# Refining a minibinder against a MarR family regulator

The target is a MarR family EPS-associated transcriptional regulator from Betaproteobacteria.

Target sequence: MTPEEQASFRLLRAVQQHPEYSQRELAQAVGLSLGRTNYVLRALIEKGWVKIDRFMQSTEKVNKTAYILTPTGLHHRLMLTRNYINRKKQEYAALESELAVLLAEEGEGARSKPVTGFGGPTQQ

Starting binder: SAVAEAKALLRRALRELRALGRPDEPVFRSVEEMGEQALRQVPPDAVYVRGVAEQIFTIVERNGPR

This is the structural model for those sequences.
């Protein structure tokens, strides 16, 4: 996943989870600068993946914008989620294999002959 | 089936959205339309339908009284 795809994925998720967030709040939630967030969000809107809409906040009686995923945007977010999950599964399997190798090496080291100096340490 | 379960979830999300009593708010109208179109989707896509329901539930939770 490219850095741009990662930023898009994070922003699409944040929009779905927090449709009421301002651009500044979205930037904070995804760990991007405000300028970077504006750039990526505008690109998503131009692609037709994100739509700007309005709702009234009951406590303030003020119209506020909301960012929502379009059908195309939701489809893409779900595809990116599956790709991310598959990548994480591969990373987990690789880590699990590396740990198995290291644990086997540790066991082989424990069976090696000790260098004598006192009564023998425990061998396995 | 997975499709039947996903559509039931979406219908529940739509009921909760409509229960807010604010059908003219642009954001609610937009996601209601998306939900209705997802119910009519051919061929049906259970994963997509669940995703639409999730977005509606989140909007209800964030913008409704309860």
């Amino acid at each position: 996943m490219t850095p741009e795809e990662q930023a898009s994925f994070r922003l699409l998720r944040a929009v779905q989870q927090h449709p009421e967030y301002s651009q500044r709040e979205l930037a904070q939630a995804v760990g991007l600068s405000l300028g970077r967030t504006n750039y990526v969000l505008r690109a998503l809107i131009e692609k037709g993946w994100v739509k700007i809409d309005r709702f009234m906040q009951s406590t303030e009686k003020v119209n506020k914008t909301a960012y929502i995923l379009t059908p195309t945007g939701l489809h893409h977010r779900l595809m990116l989620t599956r790709n991310y999950i598959n990548r994480k599964k591969q990373e987990y399997a690789a880590l699990e294999s590396e740990l198995a190798v290291l644990l086997a090496e540790e066991g082989e080291g424990a069976r090696s002959k000790p260098v004598t100096g006192f009564g023998g340490p425990t061998q396995q | 089936s997975a499709v039947a379960e996903a559509k039931a979830l979406l219908r529940r999300a739509l009921r909760e959205l409509r229960a807010l009593g604010r059908p003219d708010e642009p954001v609610f109208r937009s996601v209601e339309e998306m939900g209705e179109q997802a119910l009519r989707q051919v061929p049906p896509d259970a994963v997509y339908v669940r995703g639409v329901a999730e977005q509606i539930f989140t909007i209800v939770e964030r913008n409704g009284p309860r």

All structures and binding changes below are computed by a prediction model, not measured.

## Val27Ile/Val47Phe

With Val27Ile/Val47Phe, the binder's predicted association with the target deteriorates sharply. In the starting design, our first incumbent, Val27 of helix 2 lies against target Asp53, Arg54, Phe55 and Ala66 and forms a backbone-to-backbone hydrogen bond with Arg54. Val47 of helix 3 meets target Leu78. The mutant has no reliable bound position. Both replacements add bulk, and either could be responsible.

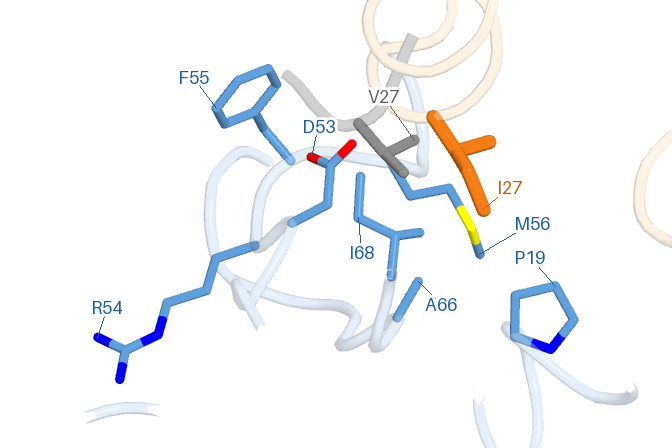
Val27Ile near target Asp53, Arg54, Phe55 and Ala66, with the old side chain gray, the new one orange and target residues blue. Dashes in these pictures mark polar contacts in a single prediction; the text follows the consensus of the predictions, so the two can differ.

## Glu54His/Gln55Phe

For Glu54His/Gln55Phe, predicted affinity is far down. In helix 3, the binder's Glu54 only grazes target Gln16, while Gln55 rests against Gln16 and hydrogen-bonds to the backbone of target Leu69. Phenylalanine cannot make that bond. The mutant cannot be placed with confidence, and the two replacements cannot be judged separately.

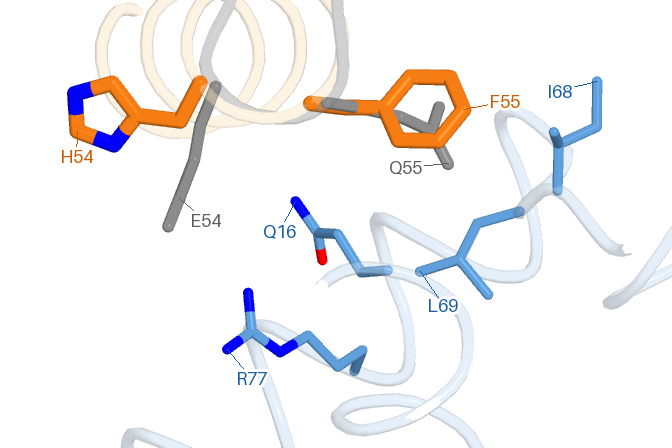
Glu54His/Gln55Phe laid onto the incumbent's pose, near target Gln16, Ile68, Leu69 and Arg77.

## Gln55Trp

After Gln55Trp, the binder is expected to bind far more loosely. This time the glutamine changes alone, and again no dependable complex emerges. A rigid indole is probably a poor substitute for a slender amide that reaches the target's backbone at Leu69.

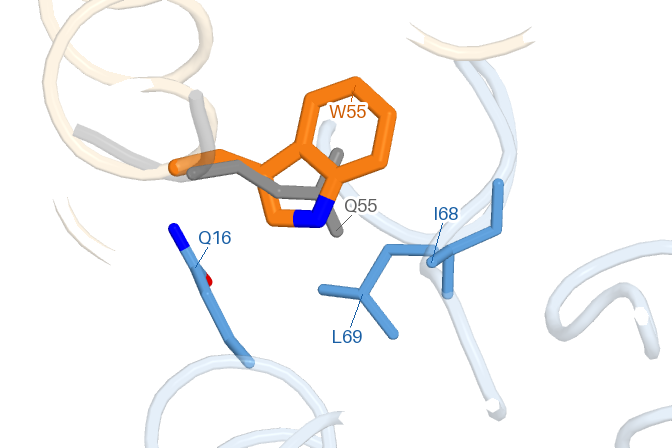
Gln55Trp laid onto the incumbent's pose, near target Gln16, Ile68 and Leu69.

## Tyr48Gln

Tyr48Gln diminishes predicted affinity relative to the incumbent. The tyrosine, in helix 3, covers target Pro71, Leu74 and His75, whereas glutamine reaches only Pro71. The binder's Met34 also trades target Leu74 for Ile68. This largely nonpolar patch appears to need the broad face of a ring.

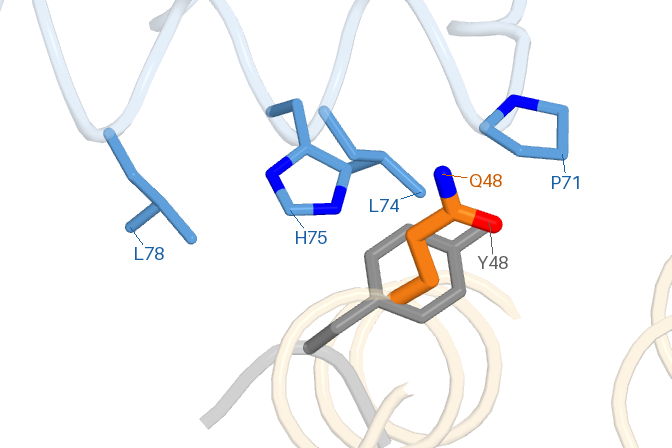
Tyr48Gln beside target Pro71, Leu74, His75 and Leu78.

## Gln55Phe/Arg62Asp

Built from the incumbent, Gln55Phe/Arg62Asp is predicted to be much the weaker binder. Arg62, in helix 3, hydrogen-bonds to the backbone of target Gln17 and lies along Glu20. Aspartate is shorter and could repel that glutamate. However, the Gln55 amide is gone too, and without a trustworthy pose neither loss can be singled out.

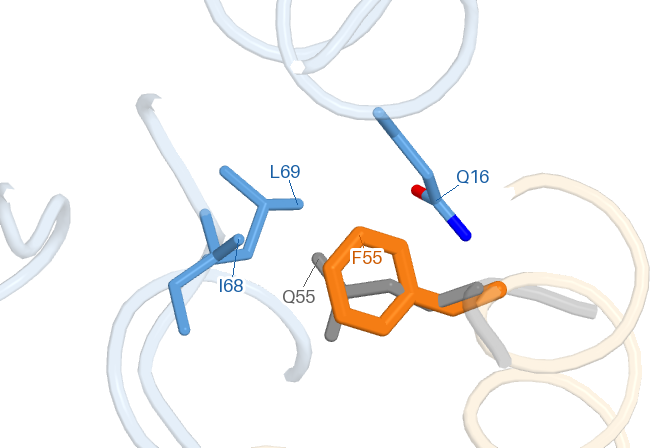
Gln55Phe laid onto the incumbent's pose, near target Gln16, Ile68 and Leu69.

## Ser30Lys

With Ser30Lys, the modelled association deteriorates greatly. Ser30, in helix 2, hydrogen-bonds to Lys51 and Asp53 on a target strand, while the mutant finds no convincing placement. A small hydroxyl can both donate and accept hydrogen bonds. Lysine is probably too long to take its place, and it brings positive charge near target Lys51.

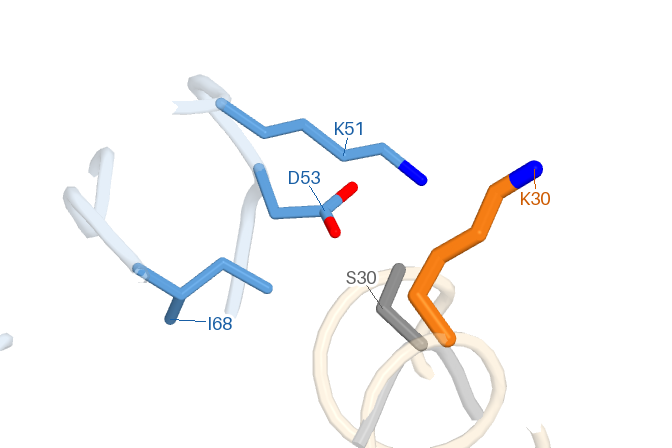
Ser30Lys laid onto the incumbent's pose, near target Lys51, Asp53 and Ile68.

## Glu25Asp/Met34Phe

Predicted affinity is far down for Glu25Asp/Met34Phe. The binder's loop residue Glu25 touches target Phe55 and Met56 and hydrogen-bonds to the Met56 backbone. Met34, in helix 2, nestles against target Thr70, Pro71 and Leu74. The mutant's binding mode is uncertain: aspartate may fall short, the stiff ring may fit poorly, or both.

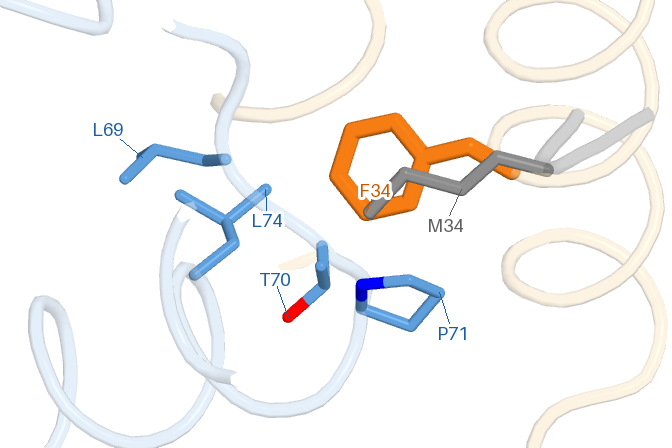
Met34Phe beside target Leu69, Thr70, Pro71 and Leu74.

## Pro26Glu

After Pro26Glu, the binder is expected to bind much more loosely. Pro26, in helix 2, leans on target Arg54. Glutamate might seem a natural partner for arginine, yet no reliable complex results. Proline may help shape the backbone that presents neighboring Val27 to the target.

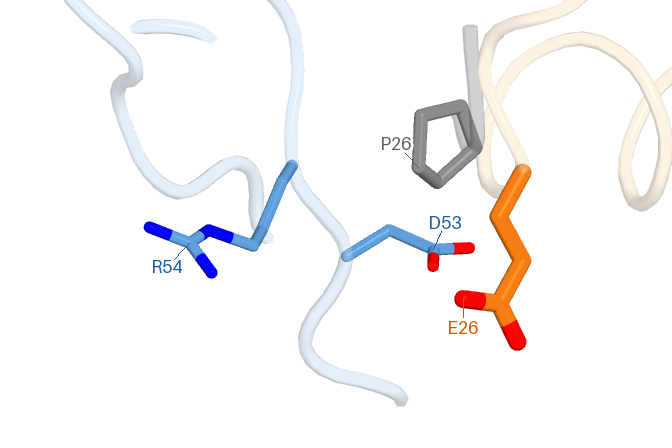
Pro26Glu laid onto the incumbent's pose, near target Asp53 and Arg54.

## Gln55Leu

Gln55Leu leaves computed affinity far below the incumbent's, with no well-defined docking. Leucine is close to glutamine in size, so bulk alone is unlikely to explain the results at this position. All the replacements tried here so far remove the amide that bonds to target Leu69.

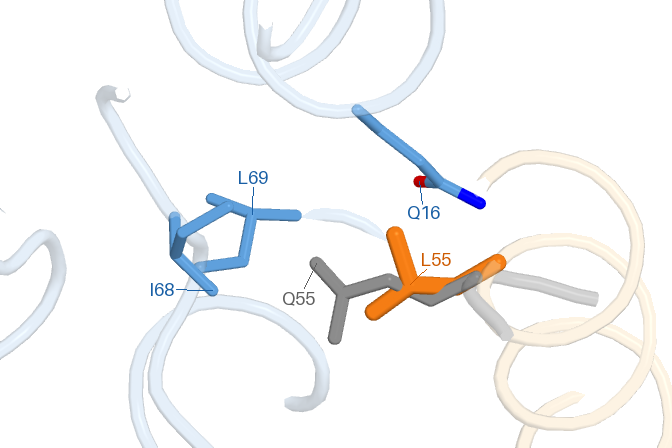
Gln55Leu beside target Gln16, Ile68 and Leu69.

## Val47Glu/Gly51Ala

The Val47Glu/Gly51Ala mutant is predicted to be the stronger binder and becomes the incumbent. Glu47 keeps valine's contact with target Leu78 and adds a salt bridge to Arg82. One turn along helix 3, Gly51 had a backbone hydrogen bond to target Gln16; Ala51 instead meets Leu74 and Leu78. The binder's Gln55 also stops resting against Gln16.

Both replacements make chemical sense, since one pairs opposite charges and the other offers a methyl group to leucines while favoring a helix. Their separate contributions are unknown.

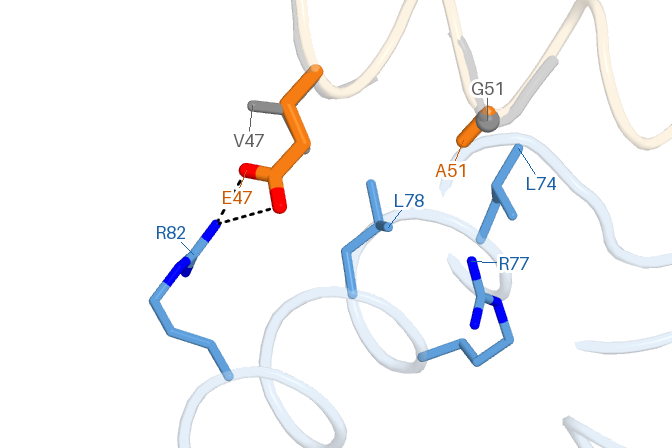
Val47Glu/Gly51Ala beside target Leu74, Arg77, Leu78 and Arg82.

## Pro23Glu

With Pro23Glu, the predicted association improves, and the replacement is carried forward. Neither residue at this loop position makes a lasting contact with the target, although the binder's Val27 gains one with target Arg54. The loop may settle differently, but the contacts do not really explain the gain.

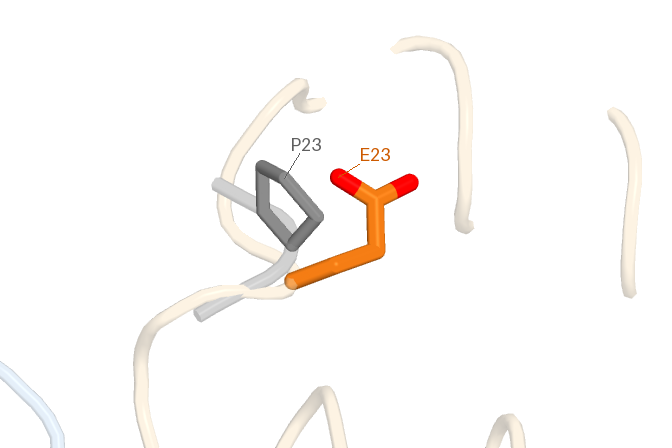
Pro23Glu, with no target residue close enough to be drawn.

## Arg22Trp/Ala51Leu

For Arg22Trp/Ala51Leu, predicted affinity is far down. In the binder's loop, Arg22 hydrogen-bonds to the backbone of target Met56, whereas tryptophan makes no persistent contact. Leu51 keeps target Leu78 but loses Leu74, and its backbone bonds to Gln16, which the binder's Gln55 touches again. Val27 loses its backbone bond to target Arg54, and Tyr48 a contact with Leu78. A released loop, a crowded helix 3, or both could be unseating the binder.

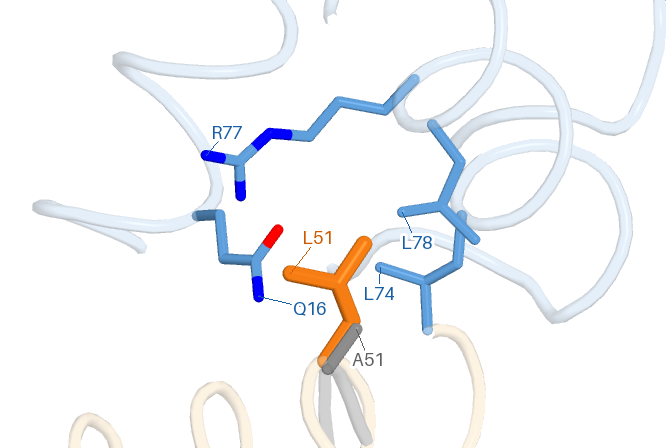
Ala51Leu beside target Gln16, Leu74, Arg77 and Leu78.

## Val31Glu/Glu54Val

After Val31Glu/Glu54Val, the binder is expected to bind far more loosely. Val31, in helix 2, sits against target Ile68, which glutamate only brushes. The binder's position 54 gives up its marginal contact with target Gln16. Further off, Glu25 loses its bond to target Met56, Pro26 its contact with Asp53, and Val27 its backbone bond to Arg54. A charge beside Ile68 is a plausible cause, though it is not tested alone.

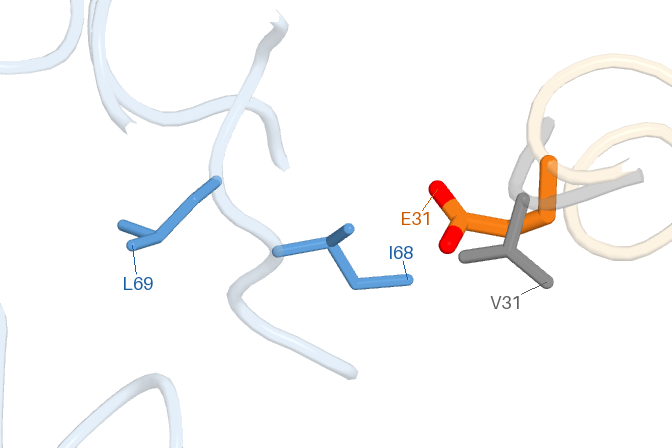
Val31Glu beside target Ile68 and Leu69.

## Asn63Leu

Asn63Leu improves predicted affinity and gives a new incumbent. Both side chains, in helix 3, lie against target Phe55, and the binder's Tyr48 even loses its contact with target Leu78. The gain probably comes from a better match, as a hydrocarbon suits an aromatic face more than a polar amide does.

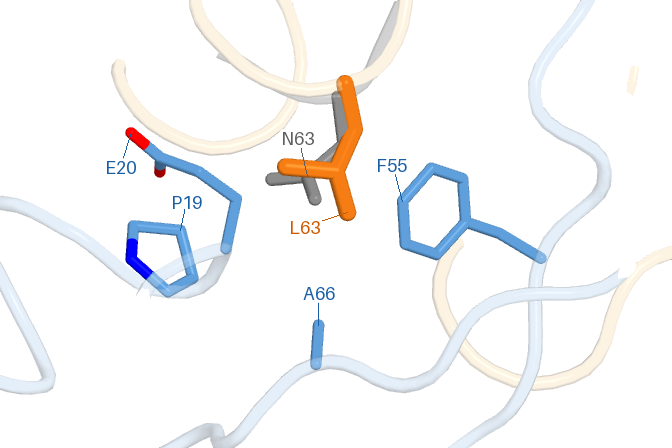
Asn63Leu beside target Pro19, Glu20, Phe55 and Ala66.

## Leu63Ala

Built from the new incumbent, Leu63Ala is predicted to be a far weaker binder. Alanine only skims target Phe55 and Ser58. Being nonpolar is apparently not enough here: the side chain also needs the length to cover the ring. Leu63 stays.

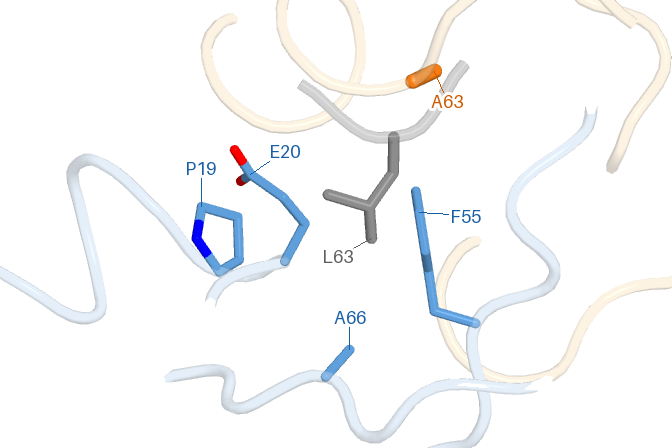
Leu63Ala beside target Pro19, Glu20, Phe55 and Ala66.

## Tyr48Gln/Gln55Met

With Tyr48Gln/Gln55Met, the modelled association deteriorates. Gln48 hydrogen-bonds to the backbone of target Pro71 but gives up tyrosine's coverage of Pro71, Leu74 and His75. Met55 touches target Leu69 and Leu74 but lacks glutamine's backbone bond.

Tyr48Gln was already unfavorable alone, so methionine's share is unclear. This mutant does keep a defined pose without the Gln55 amide, perhaps because methionine is flexible or because the incumbent has since improved.

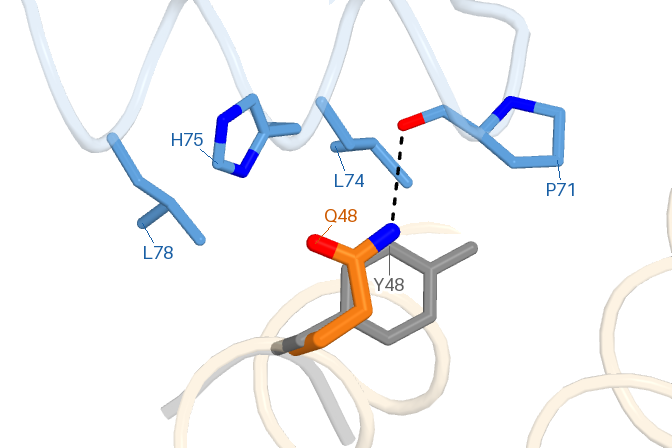
Tyr48Gln beside target Pro71, Leu74, His75 and Leu78.

## Ser30Tyr/Arg62Phe

Predicted affinity is down for Ser30Tyr/Arg62Phe. Tyr30 lies against target Lys51 and Ile68 in place of serine's two hydrogen bonds. Phe62 keeps arginine's contacts with target Pro19 and Glu20 and adds Phe55, but loses the bond to Gln17.

The binder's Pro26 leaves target Asp53 and Arg54, Val27 trades its Arg54 backbone bond for one to Asp53, and Tyr48 regains target Leu78. The new nonpolar contacts apparently fail to offset the lost bonds and the shift along the strand.

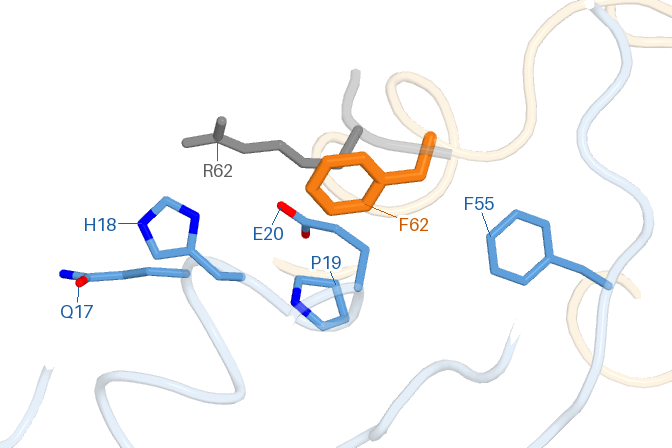
Arg62Phe beside target Gln17, His18, Pro19, Glu20 and Phe55.

## Glu25Asn/Ser30His

After Glu25Asn/Ser30His, the binder is expected to bind more loosely. Asn25 touches target Phe55 but loses the backbone bond to Met56. His30, like tyrosine, meets target Lys51 and Ile68 without serine's hydrogen bonds. The binder's Phe28 gains target Phe55, while Pro26 loses Asp53 and Arg54, and Val27 loses Asp53. Neither replacement is isolated, but the recurring displacement of Pro26 suggests that a large residue at position 30 pushes helix 2 out of place.

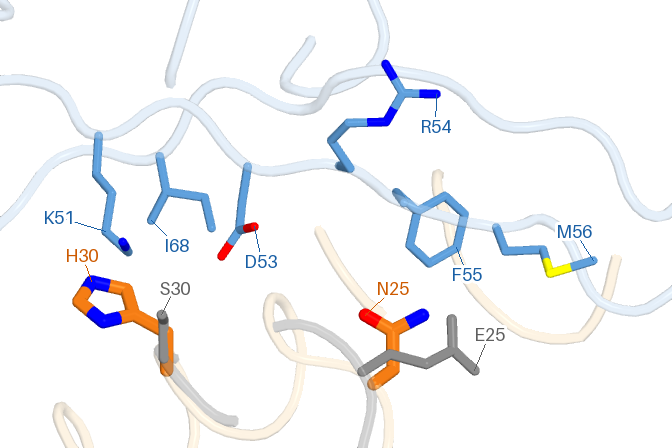
Glu25Asn/Ser30His beside target Lys51, Asp53, Arg54, Phe55, Met56 and Ile68.

## The resulting design

The best design carries Pro23Glu/Val47Glu/Gly51Ala/Asn63Leu. It is predicted to bind far better than the starting binder, with a confidently modelled interface.

Final binder: SAVAEAKALLRRALRELRALGREDEPVFRSVEEMGEQALRQVPPDAEYVRAVAEQIFTIVERLGPR

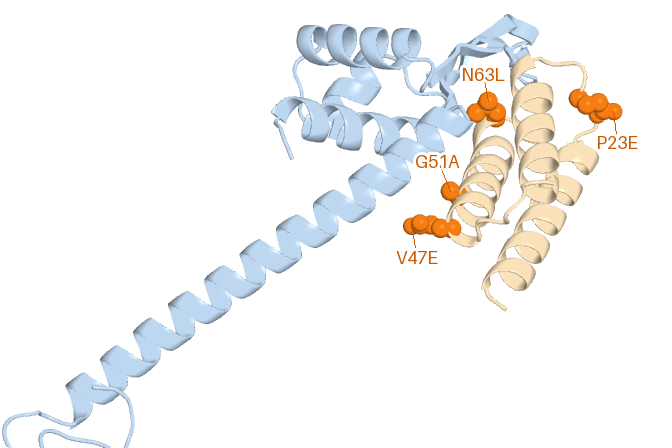
The whole final complex, with the target pale blue, the binder pale orange and side chains that differ from the start as orange spheres.

## What this target wants from a binder

Along the target's strand from Lys51 to Met56, the predictions favor a close fit held by hydrogen bonds. The binder's Arg22 and Glu25 reach the Met56 backbone, Pro26 and Val27 lie against the strand, and a small Ser30 bonds to Lys51 and Asp53. Glutamate is preferred to proline at binder position 23, for unclear reasons, but the reverse holds at position 26.

On the target's nonpolar surfaces, they favor side chains of matching size: Val31 against Ile68, Met34 against Thr70 and Pro71, Tyr48 across Pro71, Leu74 and His75, Ala51 against Leu78, and Leu63 against Phe55. Thr58 and Ile59 contact target Pro19 but are untested. Long polar residues complete the interface, with Glu47 pairing with target Arg82, Gln55 bonding to the Leu69 backbone and Arg62 to the Gln17 backbone.

The predictions most clearly disfavor lysine at binder position 30, glutamate at 26, glutamine at 48, tryptophan or leucine at 55, and alanine at 63. Paired replacements also suggest avoiding rings at 30, charge at 31 and extra bulk at 51, and caution against trading a hydrogen bond to the target's backbone for more nonpolar contact.